Client: The target is calmodulin: MADTLSEEQISEFKEAFSLFDKDGDGTITTKELGTVMRSLGQNPTEAELQDMINEVDADGNGTIDFPEFLTMMARKMRDTDSEEEIKEAFKVFDRDNNGFISAAELRHVMTNLGEKLGEKEVDEMIREADIDGDGQINYEEFVKMMLAK

The starting minibinder is: PLPRYDTREEQIVALVQFYGLRFFFYRELRRGNRAAVRAYFERALVVVVRSGNPRPRAYHREMRRDYRRFLAQ

The predicted pose of the binder on its target:
């Protein structure tokens, strides 16, 4: 779980945590979580903060101790630029849980909501990703393609 | 004021779209197409701002560095 954290990172996190532990009781409030993370150079969203709080503050006491903070930071650091984060995103669309997404589903995801890709752009991506031409895309390999420069 | 991607489904879609835009950014960078490079960079930035979630911060910083280097040519 925390094998990506160095001793230097843990020390840095302890210093930041301690600045907001003004009572010296070993905890910070959930309201302070975002501020502590920003002092460490992170920029969590409100939704991300709420997800993190819900996972570690199961008893609902509104406070976070240092071991819980470390767990949150280790998860956050693991999530950075992670191939597995993208794979998990594609699993949402893999209803058969077989490791593939249809070309039609990929097109829908890429052309729906937000900063849509155009039809020609999606066609080029699908052509490059669908090596066999069977309309099924191995999204592990697709993710590796998208992460390459 | 850009609307935020607030639901988990929206954030997942935004993440996939960011990496798609990054893919084309680097393809056009290799092609030397200045207008397309700028367009994909700006669109990727919009996704980062609206989502706040994808941890593409290092990827976005890398894209900005590569974009500046490309413009200096």
């Amino acid at each position: 779980m925390a094998d990506t954290l160095s001793e230097e990172q843990i020390s840095e996190f302890k210093e930041a945590f301690s600045l907001f532990d003004k009572d010296g009781d070993g905890t910070i409030t959930t309201k302070e979580l975002g501020t502590v993370m920003r002092s460490l150079g992170q920029n969590p969203t409100e939704a991300e903060l709420q997800d993190m709080i819900n996972e570690v503050d199961a008893d609902g006491n509104g406070t976070i101790d240092f071991p819980e903070f470390l767990t949150m930071m280790a998860r956050k650091m693991r999530d950075t630029d992670s191939e597995e984060e993208i794979k998990e995103a594609f699993k949402v669309f893999d209803r058969d849980n077989n490791g593939f997404i249809s070309a039609a589903e990929l097109r829908h995801v890429m052309t729906n909501l937000g900063e849509k890709l155009g039809e020609k752009e999606v066609d080029e991506m699908i052509r490059e990703a669908d090596i066999d031409g069977d309309g099924q895309i191995n999204y592990e390999e697709f993710v590796k393609m998208m992460l390459a420069k | 004021p850009l609307p935020r991607y607030d639901t988990r489904e929206e954030q997942i879609v935004a993440l996939v779209q960011f990496y798609g835009l990054r893919f084309f950014f680097y393809r056009e960078l290799r092609r030397g197409n200045r207008a397309a490079v700028r367009a994909y960079f700006e669109r990727a930035l919009v996704v980062v701002v609206r989502s706040g979630n994808p941890r593409p911060r290092a990827y976005h910083r890398e894209m900005r560095r590569d974009y500046r280097r490309f413009l200096a040519q």

Consultant: Every structure and binding effect here is computed, not measured.

Client: The first mutant has Q17->L, G20->K and F24->R, all in the binder's first helix. Q17 hydrogen-bonds to the target's backbone at V109, N112, L113 and E115, G20 grazes a methionine-rich patch, and F24 rests on target L117, E121 and M125. True or false: this favors binding over the starting design.

Consultant: False; it is predicted to be far worse, with no reliable pose. Losing those hydrogen bonds and putting two charges against largely oily surface could both hurt.

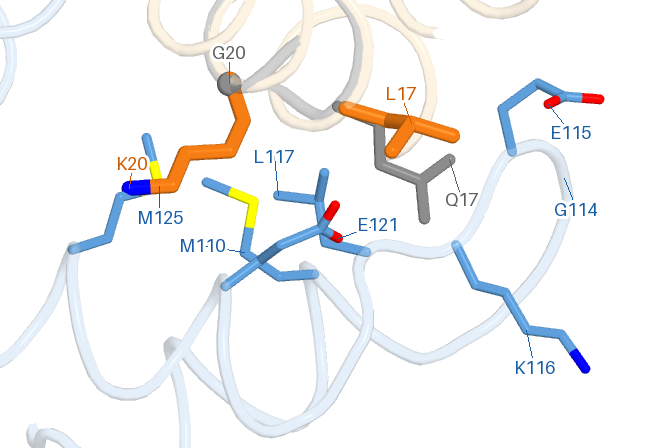
Q17->L and G20->K overlaid on the starting pose near target M110, E115 and L117, with old side chains gray, new ones orange and target residues blue. The close-ups each come from a single predicted structure, whose polar contacts are dashed; the discussion ignores those that don't recur across predictions.

Client: How does a mutant with only Q17->L and F24->R stack up against the current lead, still the starting design?

Consultant: Behind it in the predictions, again without a trustworthy pose. The drop is smaller, suggesting that lysine at binder position 20 adds its own penalty.

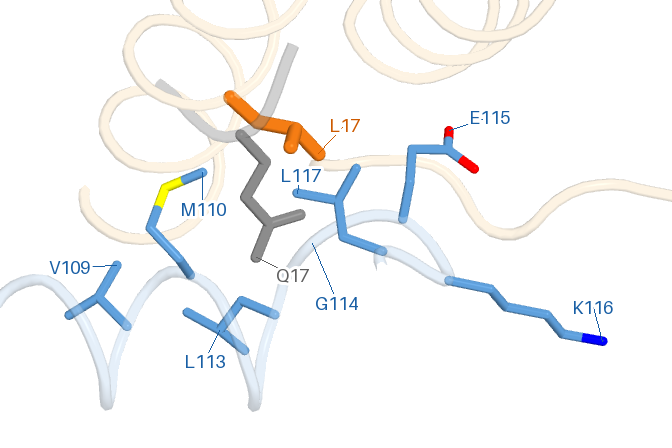
Q17->L beside target V109, L113 and E115.

Client: Binder S51, in the second helix, has no steady contact, while Y59, in the third, leans on target D81 and L147. Is S51->D with Y59->F beneficial, detrimental or neutral?

Consultant: Neutral, as modelled, so the lead stays. D51 forms a salt bridge with target R38, and F59 moves to target S39, perhaps trading one peripheral grip for another.

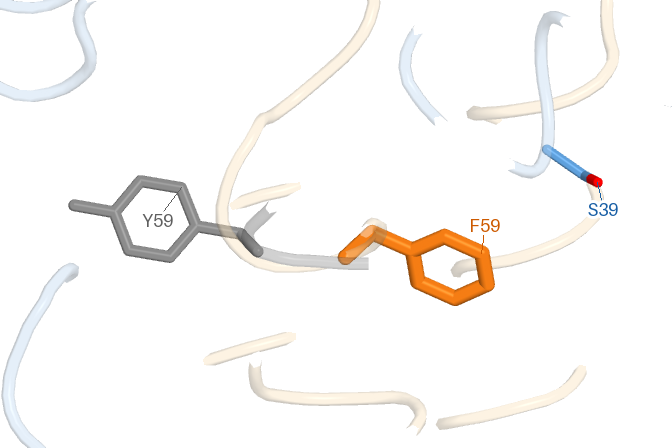
Y59->F near target S39, with the old binder overlaid on the new pose.

Client: Binder R22 hydrogen-bonds to the backbone of target M146 and L147. With R22->E and F24->Y, is binding less or more avid?

Consultant: Less avid, by prediction, and no pose is dependable. Glutamate cannot donate those bonds and may be repelled by this acidic target, though the tyrosine could share the blame.

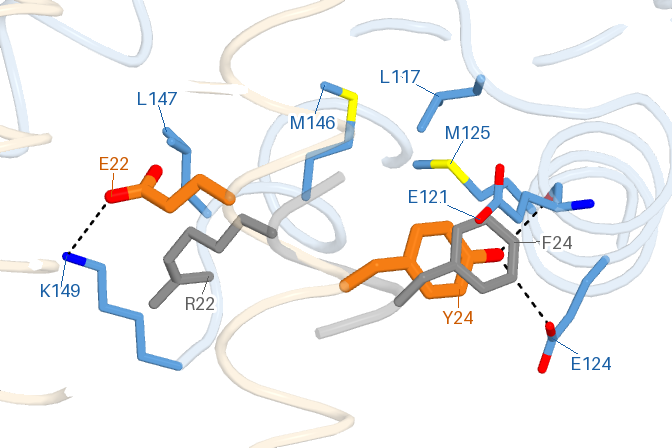
R22->E and F24->Y near target E121, M125, M146 and L147.

Client: Is binding preserved with G20->A and Y59->H? The glycine only brushes target M110, L117, M125 and M146, and the tyrosine lies against D81 and L147.

Consultant: Preserved and improved, the predictions say, making this the current lead. A20 settles against target L117 and M125, while H59 touches D81 and gains a backbone hydrogen bond with it. Alanine plausibly fills a small gap and steadies the helix, but either substitution could be responsible.

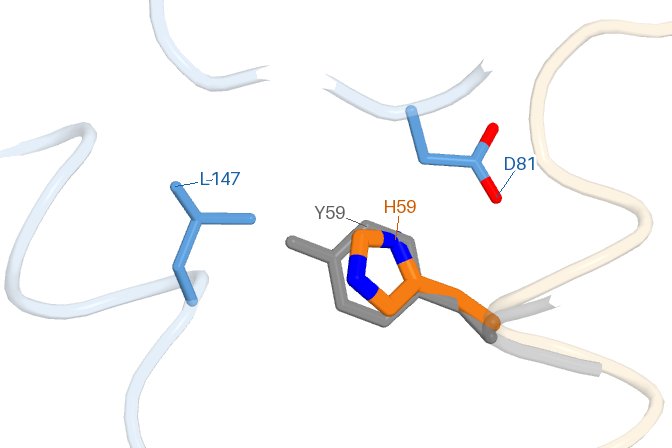
Y59->H near target D81 and L147, with the old binder overlaid on the new pose.

Client: Binder E9 has no lasting contact; Y19 hydrogen-bonds to target D81 and nestles against I86, M146 and L147. True or false: E9->W with Y19->R favors binding.

Consultant: False; predicted binding falls sharply, and no credible pose emerges. Losing the ring may cost packing, but its effect cannot be separated from the tryptophan's.

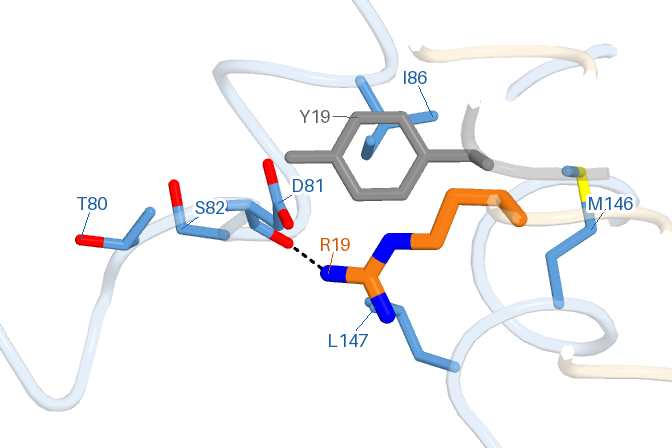
Y19->R among target D81, I86, M146 and L147.

Client: How does Q17->D with H59->K compare with the current lead? The glutamine bonds to the target's backbone at V109, L113 and E115, and the histidine to D81.

Consultant: It is predicted to trail, in a shifted pose. D17 keeps only the bond to target E115, and K59 merely skims target S82. Aspartate is shorter and lacks glutamine's hydrogen-bond donor, which may matter along this loop.

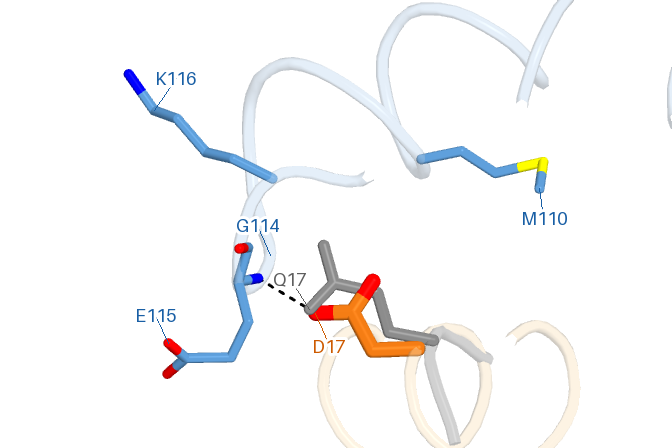
Q17->D near target G114 and E115, with the old binder overlaid on the new pose.

Client: Which label suits Y19->R with F23->I: beneficial, detrimental or neutral? Binder Y19 lies on target I86, M146 and L147, and F23 on M125 and M145.

Consultant: Neutral in the predictions, so neither is kept. The pose shifts: R19 pairs with target D79 and still reaches M146 and L147, while I23 has no steady partner. New polar contacts may offset lost packing, and arginine at 19 appears tolerable in some settings.

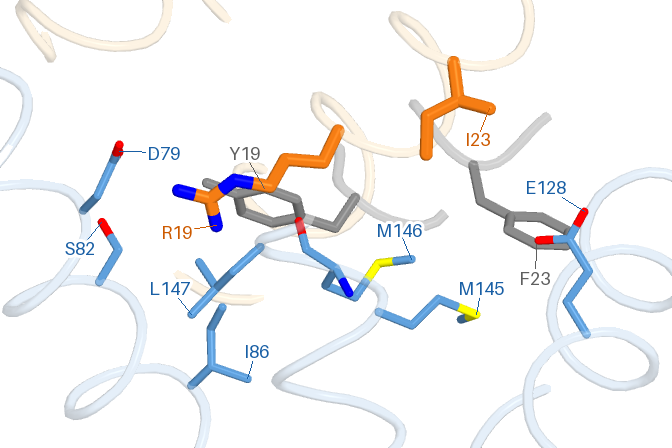
Y19->R and F23->I near target D79, M145 and M146.

Client: Take those two positions with Y19->H and F23->Y, plus R61->Q, which replaces a third-helix arginine paired with target E12. Is binding less or more avid?

Consultant: Far more avid, as predicted, and this becomes the current lead. In a shifted pose, H19 packs against target I86 and M146, and Y23 keeps both methionines while hydrogen-bonding to target E128. Q61 has no regular contact, and binder H59 leaves target D81. Tyrosine seems suited to an oily patch with an acidic rim, but the three substitutions share the credit.

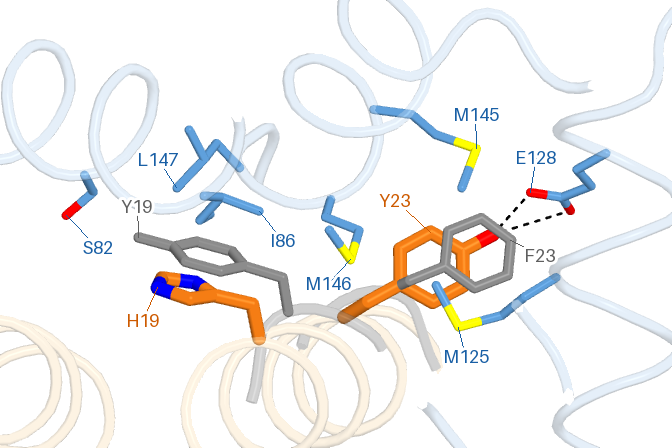
Y19->H and F23->Y near target I86, M125, E128 and M146.

Client: Is binding preserved with F24->R and V47->I? Binder F24 covers target L117, E121 and M125, and V47, in the second helix, touches E115.

Consultant: No, predicted binding is greatly reduced. I47 still touches target E115. R24 gains a salt bridge with target E124 but lets go of L117, so a charge pair probably cannot replace the ring's packing.

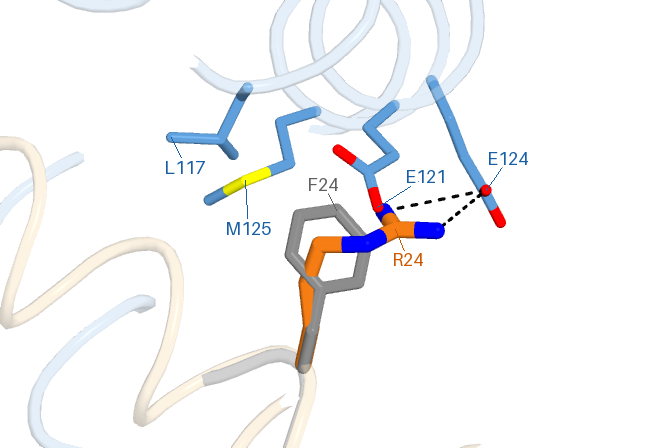
F24->R near target L117 and E124, with the old binder overlaid on the new pose.

Client: True or false: F24->R and V47->I together with Q61->R, where the glutamine has no steady partner, would favor binding over the current lead.

Consultant: False; this too is modelled as much weaker. R61 only grazes target Q42 and M77, and R24 again trades L117 for E124. Restoring arginine at 61 brings no apparent rescue.

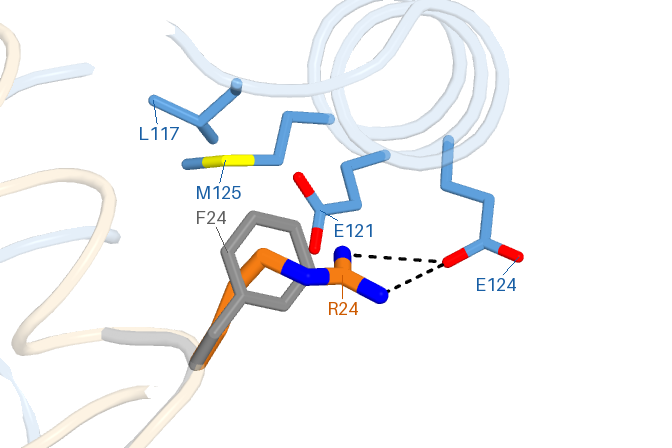
F24->R near target E121 and M125, with the old binder overlaid on the new pose.

Client: How does F24->R with Q61->R stack up, leaving binder V47 alone?

Consultant: Far behind the current lead, by prediction. R61 finds no stable partner, and R24 still misses target L117. F24->R is common to all three of these mutants, making it the likeliest cause.

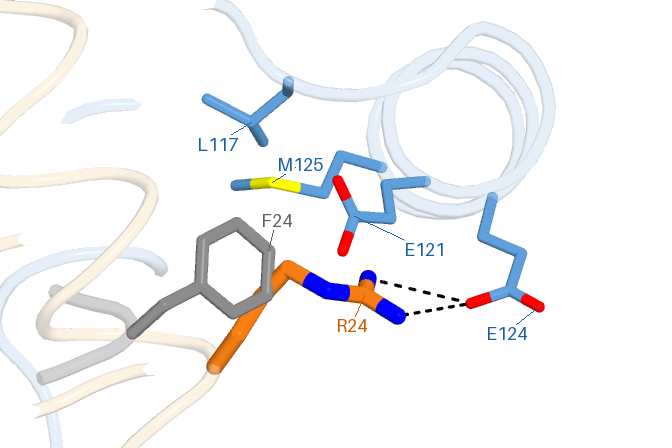
F24->R among target L117, E121, E124 and M125.

Client: Binder V13 touches target L113, F24 sits on its L117 patch, and R27 forms a salt bridge with target E124. Choose a label for V13->M, F24->Y and R27->L: beneficial, detrimental or neutral.

Consultant: Detrimental, as computed. M13 adds target V109, and Y24 keeps its packing while bonding to the backbone of target E121, but L27 scarcely reaches E124. The lost salt bridge may outweigh those gains, though no substitution is isolated.

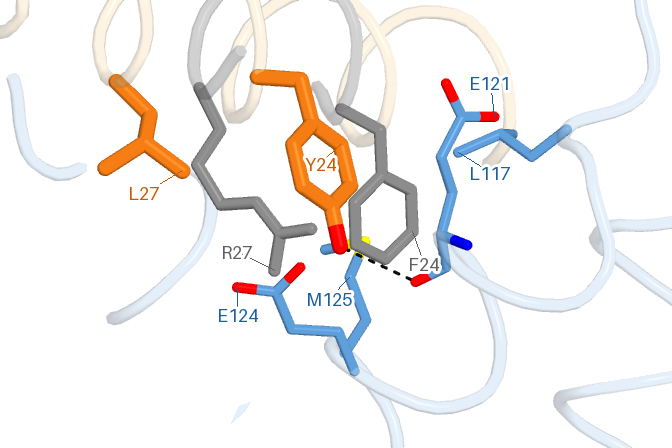
F24->Y and R27->L near target L117, E121 and E124.

Client: Binder V47 rests on target E115, and P56, in the third helix, has no steady contact. Does V47->I with P56->E bind less or more avidly?

Consultant: More avidly in the predictions, so both join the current lead. I47 keeps the same partner and E56 has none, so their own contacts don't explain it. Binder Q17 does gain a backbone bond to target M110 and packing against E115 and L117, hinting at better seating.

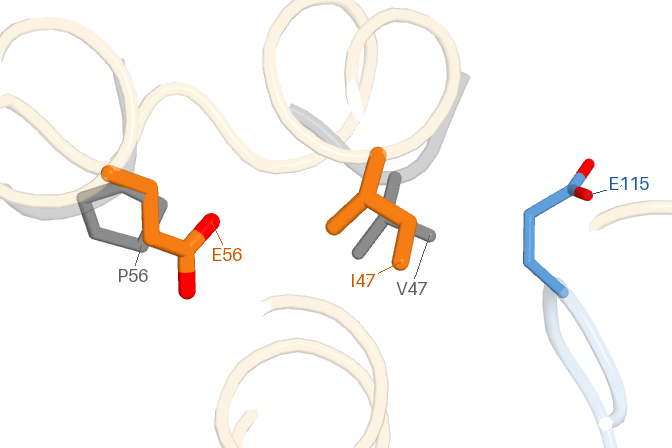
V47->I and P56->E, with target E115.

Client: Is binding preserved with H19->S and Y23->H? Binder H19 contacts target I86 and M146, while Y23 contacts M125 and M145 and bonds to E128.

Consultant: No, it is expected to weaken. S19 loses target I86, and H23 loses M145 while keeping the E128 bond. Binder A20 also loses its packing. The smaller side chains probably leave the hydrophobic surface underfilled.

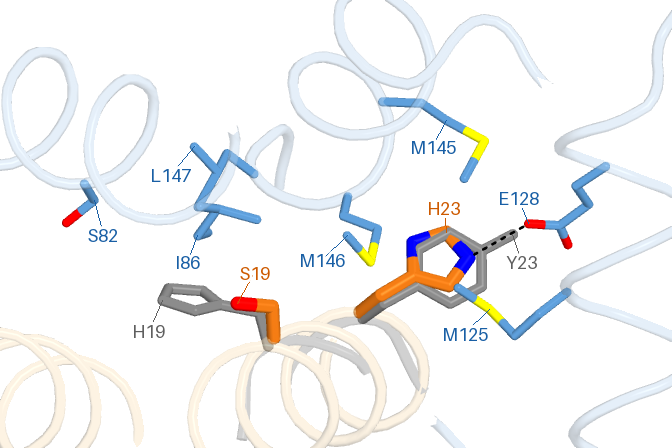
H19->S and Y23->H near target I86, E128 and M145.

Client: Binder V13 touches target L113. R22 bonds to the backbone of target M146 and L147 but sits near the like-charged R78. True or false: V13->A with R22->Q favors binding.

Consultant: False; it is predicted to disfavor it. A13 still touches target L113, but Q22 loses both bonds, and binder A20 and F24 slip off target L117. Arginine's bonds may be worth the nearby repulsion, although the smaller alanine could contribute.

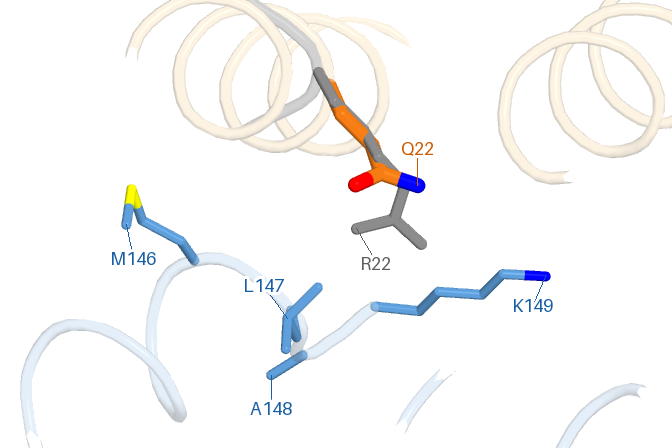
R22->Q beside target M146 and L147.

Client: How does V16->W with E62->D measure up? Binder V16 sits against target F90 and V109, and E62, in the third helix, pairs with target R78 and K149.

Consultant: Far behind, according to the predictions. W16 reaches more of the target's pocket, including F93, L106 and M110, but binder Q17 loses its bonds to V109 and N112. D62 exchanges target K149 for R75. The bulky ring may pry the helix from its seat, though the shortened acid could also cost something.

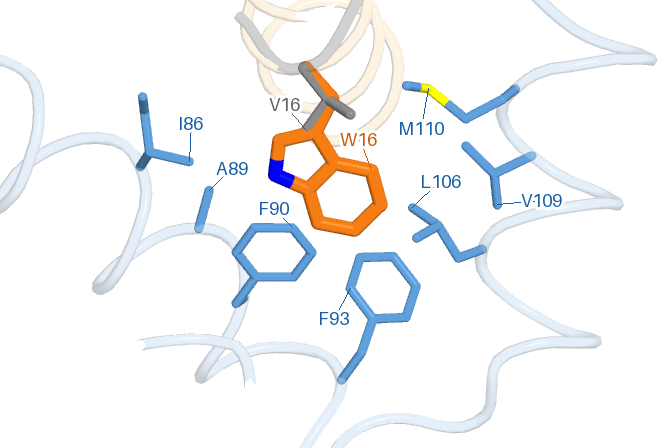
V16->W among target F90, F93, L106, V109 and M110.

Client: Binder A20 fits against target L117 and M125, and E62 holds its two salt bridges. Is A20->Y with E62->K beneficial, detrimental or neutral?

Consultant: Detrimental, as modelled. Y20 reaches target F142 and M146 and bonds to the backbone of M125, but binder V16 and Q17 lose their hold on target V109. K62 has no steady contact. Crowding and charge reversal are both plausible causes.

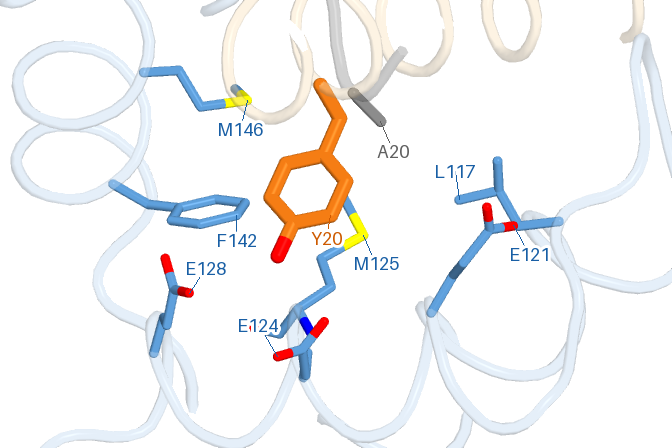
A20->Y near target M125, F142 and M146.

Client: Which design comes out best overall?

Consultant: The one carrying Y19->H, G20->A, F23->Y, V47->I, P56->E, Y59->H and R61->Q, predicted to bind far better than the start, with a confidently modelled interface.

Its sequence is: PLPRYDTREEQIVALVQFHALRYFFYRELRRGNRAAVRAYFERALVIVVRSGNPRERAHHQEMRRDYRRFLAQ

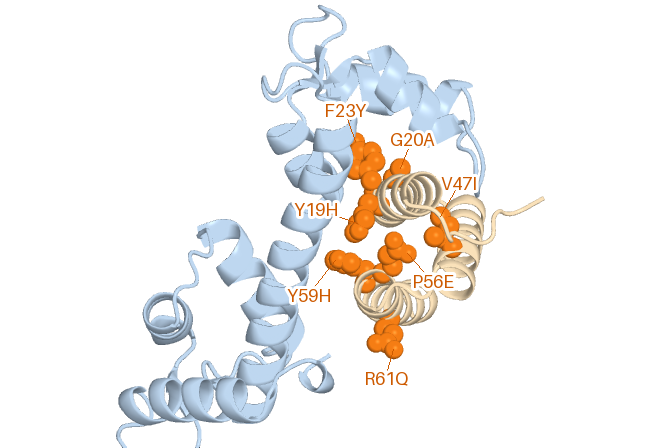
The final complex, with the target pale blue, the binder pale orange and side chains that differ from the start as orange spheres.

Client: What does this target want from a binder?

Consultant: The predictions favor a first helix that fits snugly into calmodulin's C-terminal hydrophobic pocket. That means aliphatic side chains at binder positions 12, 13, 15, 16 and 21, alanine at 20, histidine at 19, tyrosine at 23 reaching target E128, and phenylalanine at 24 over target L117 and M125.

Around the rim, they favor binder Q17 and R22 bonding to the target's backbone, R27 and R43 pairing with target E124 and E121, and E62 pairing with target R78 and K149.

They disfavor arginine at 24 most consistently. Mutants with bulk at 16 or 20, smaller residues at both 19 and 23, or replacements for Q17 or R22 also fare worse, though those substitutions always come with others. Extra contacts seem to help little when they unseat the helix.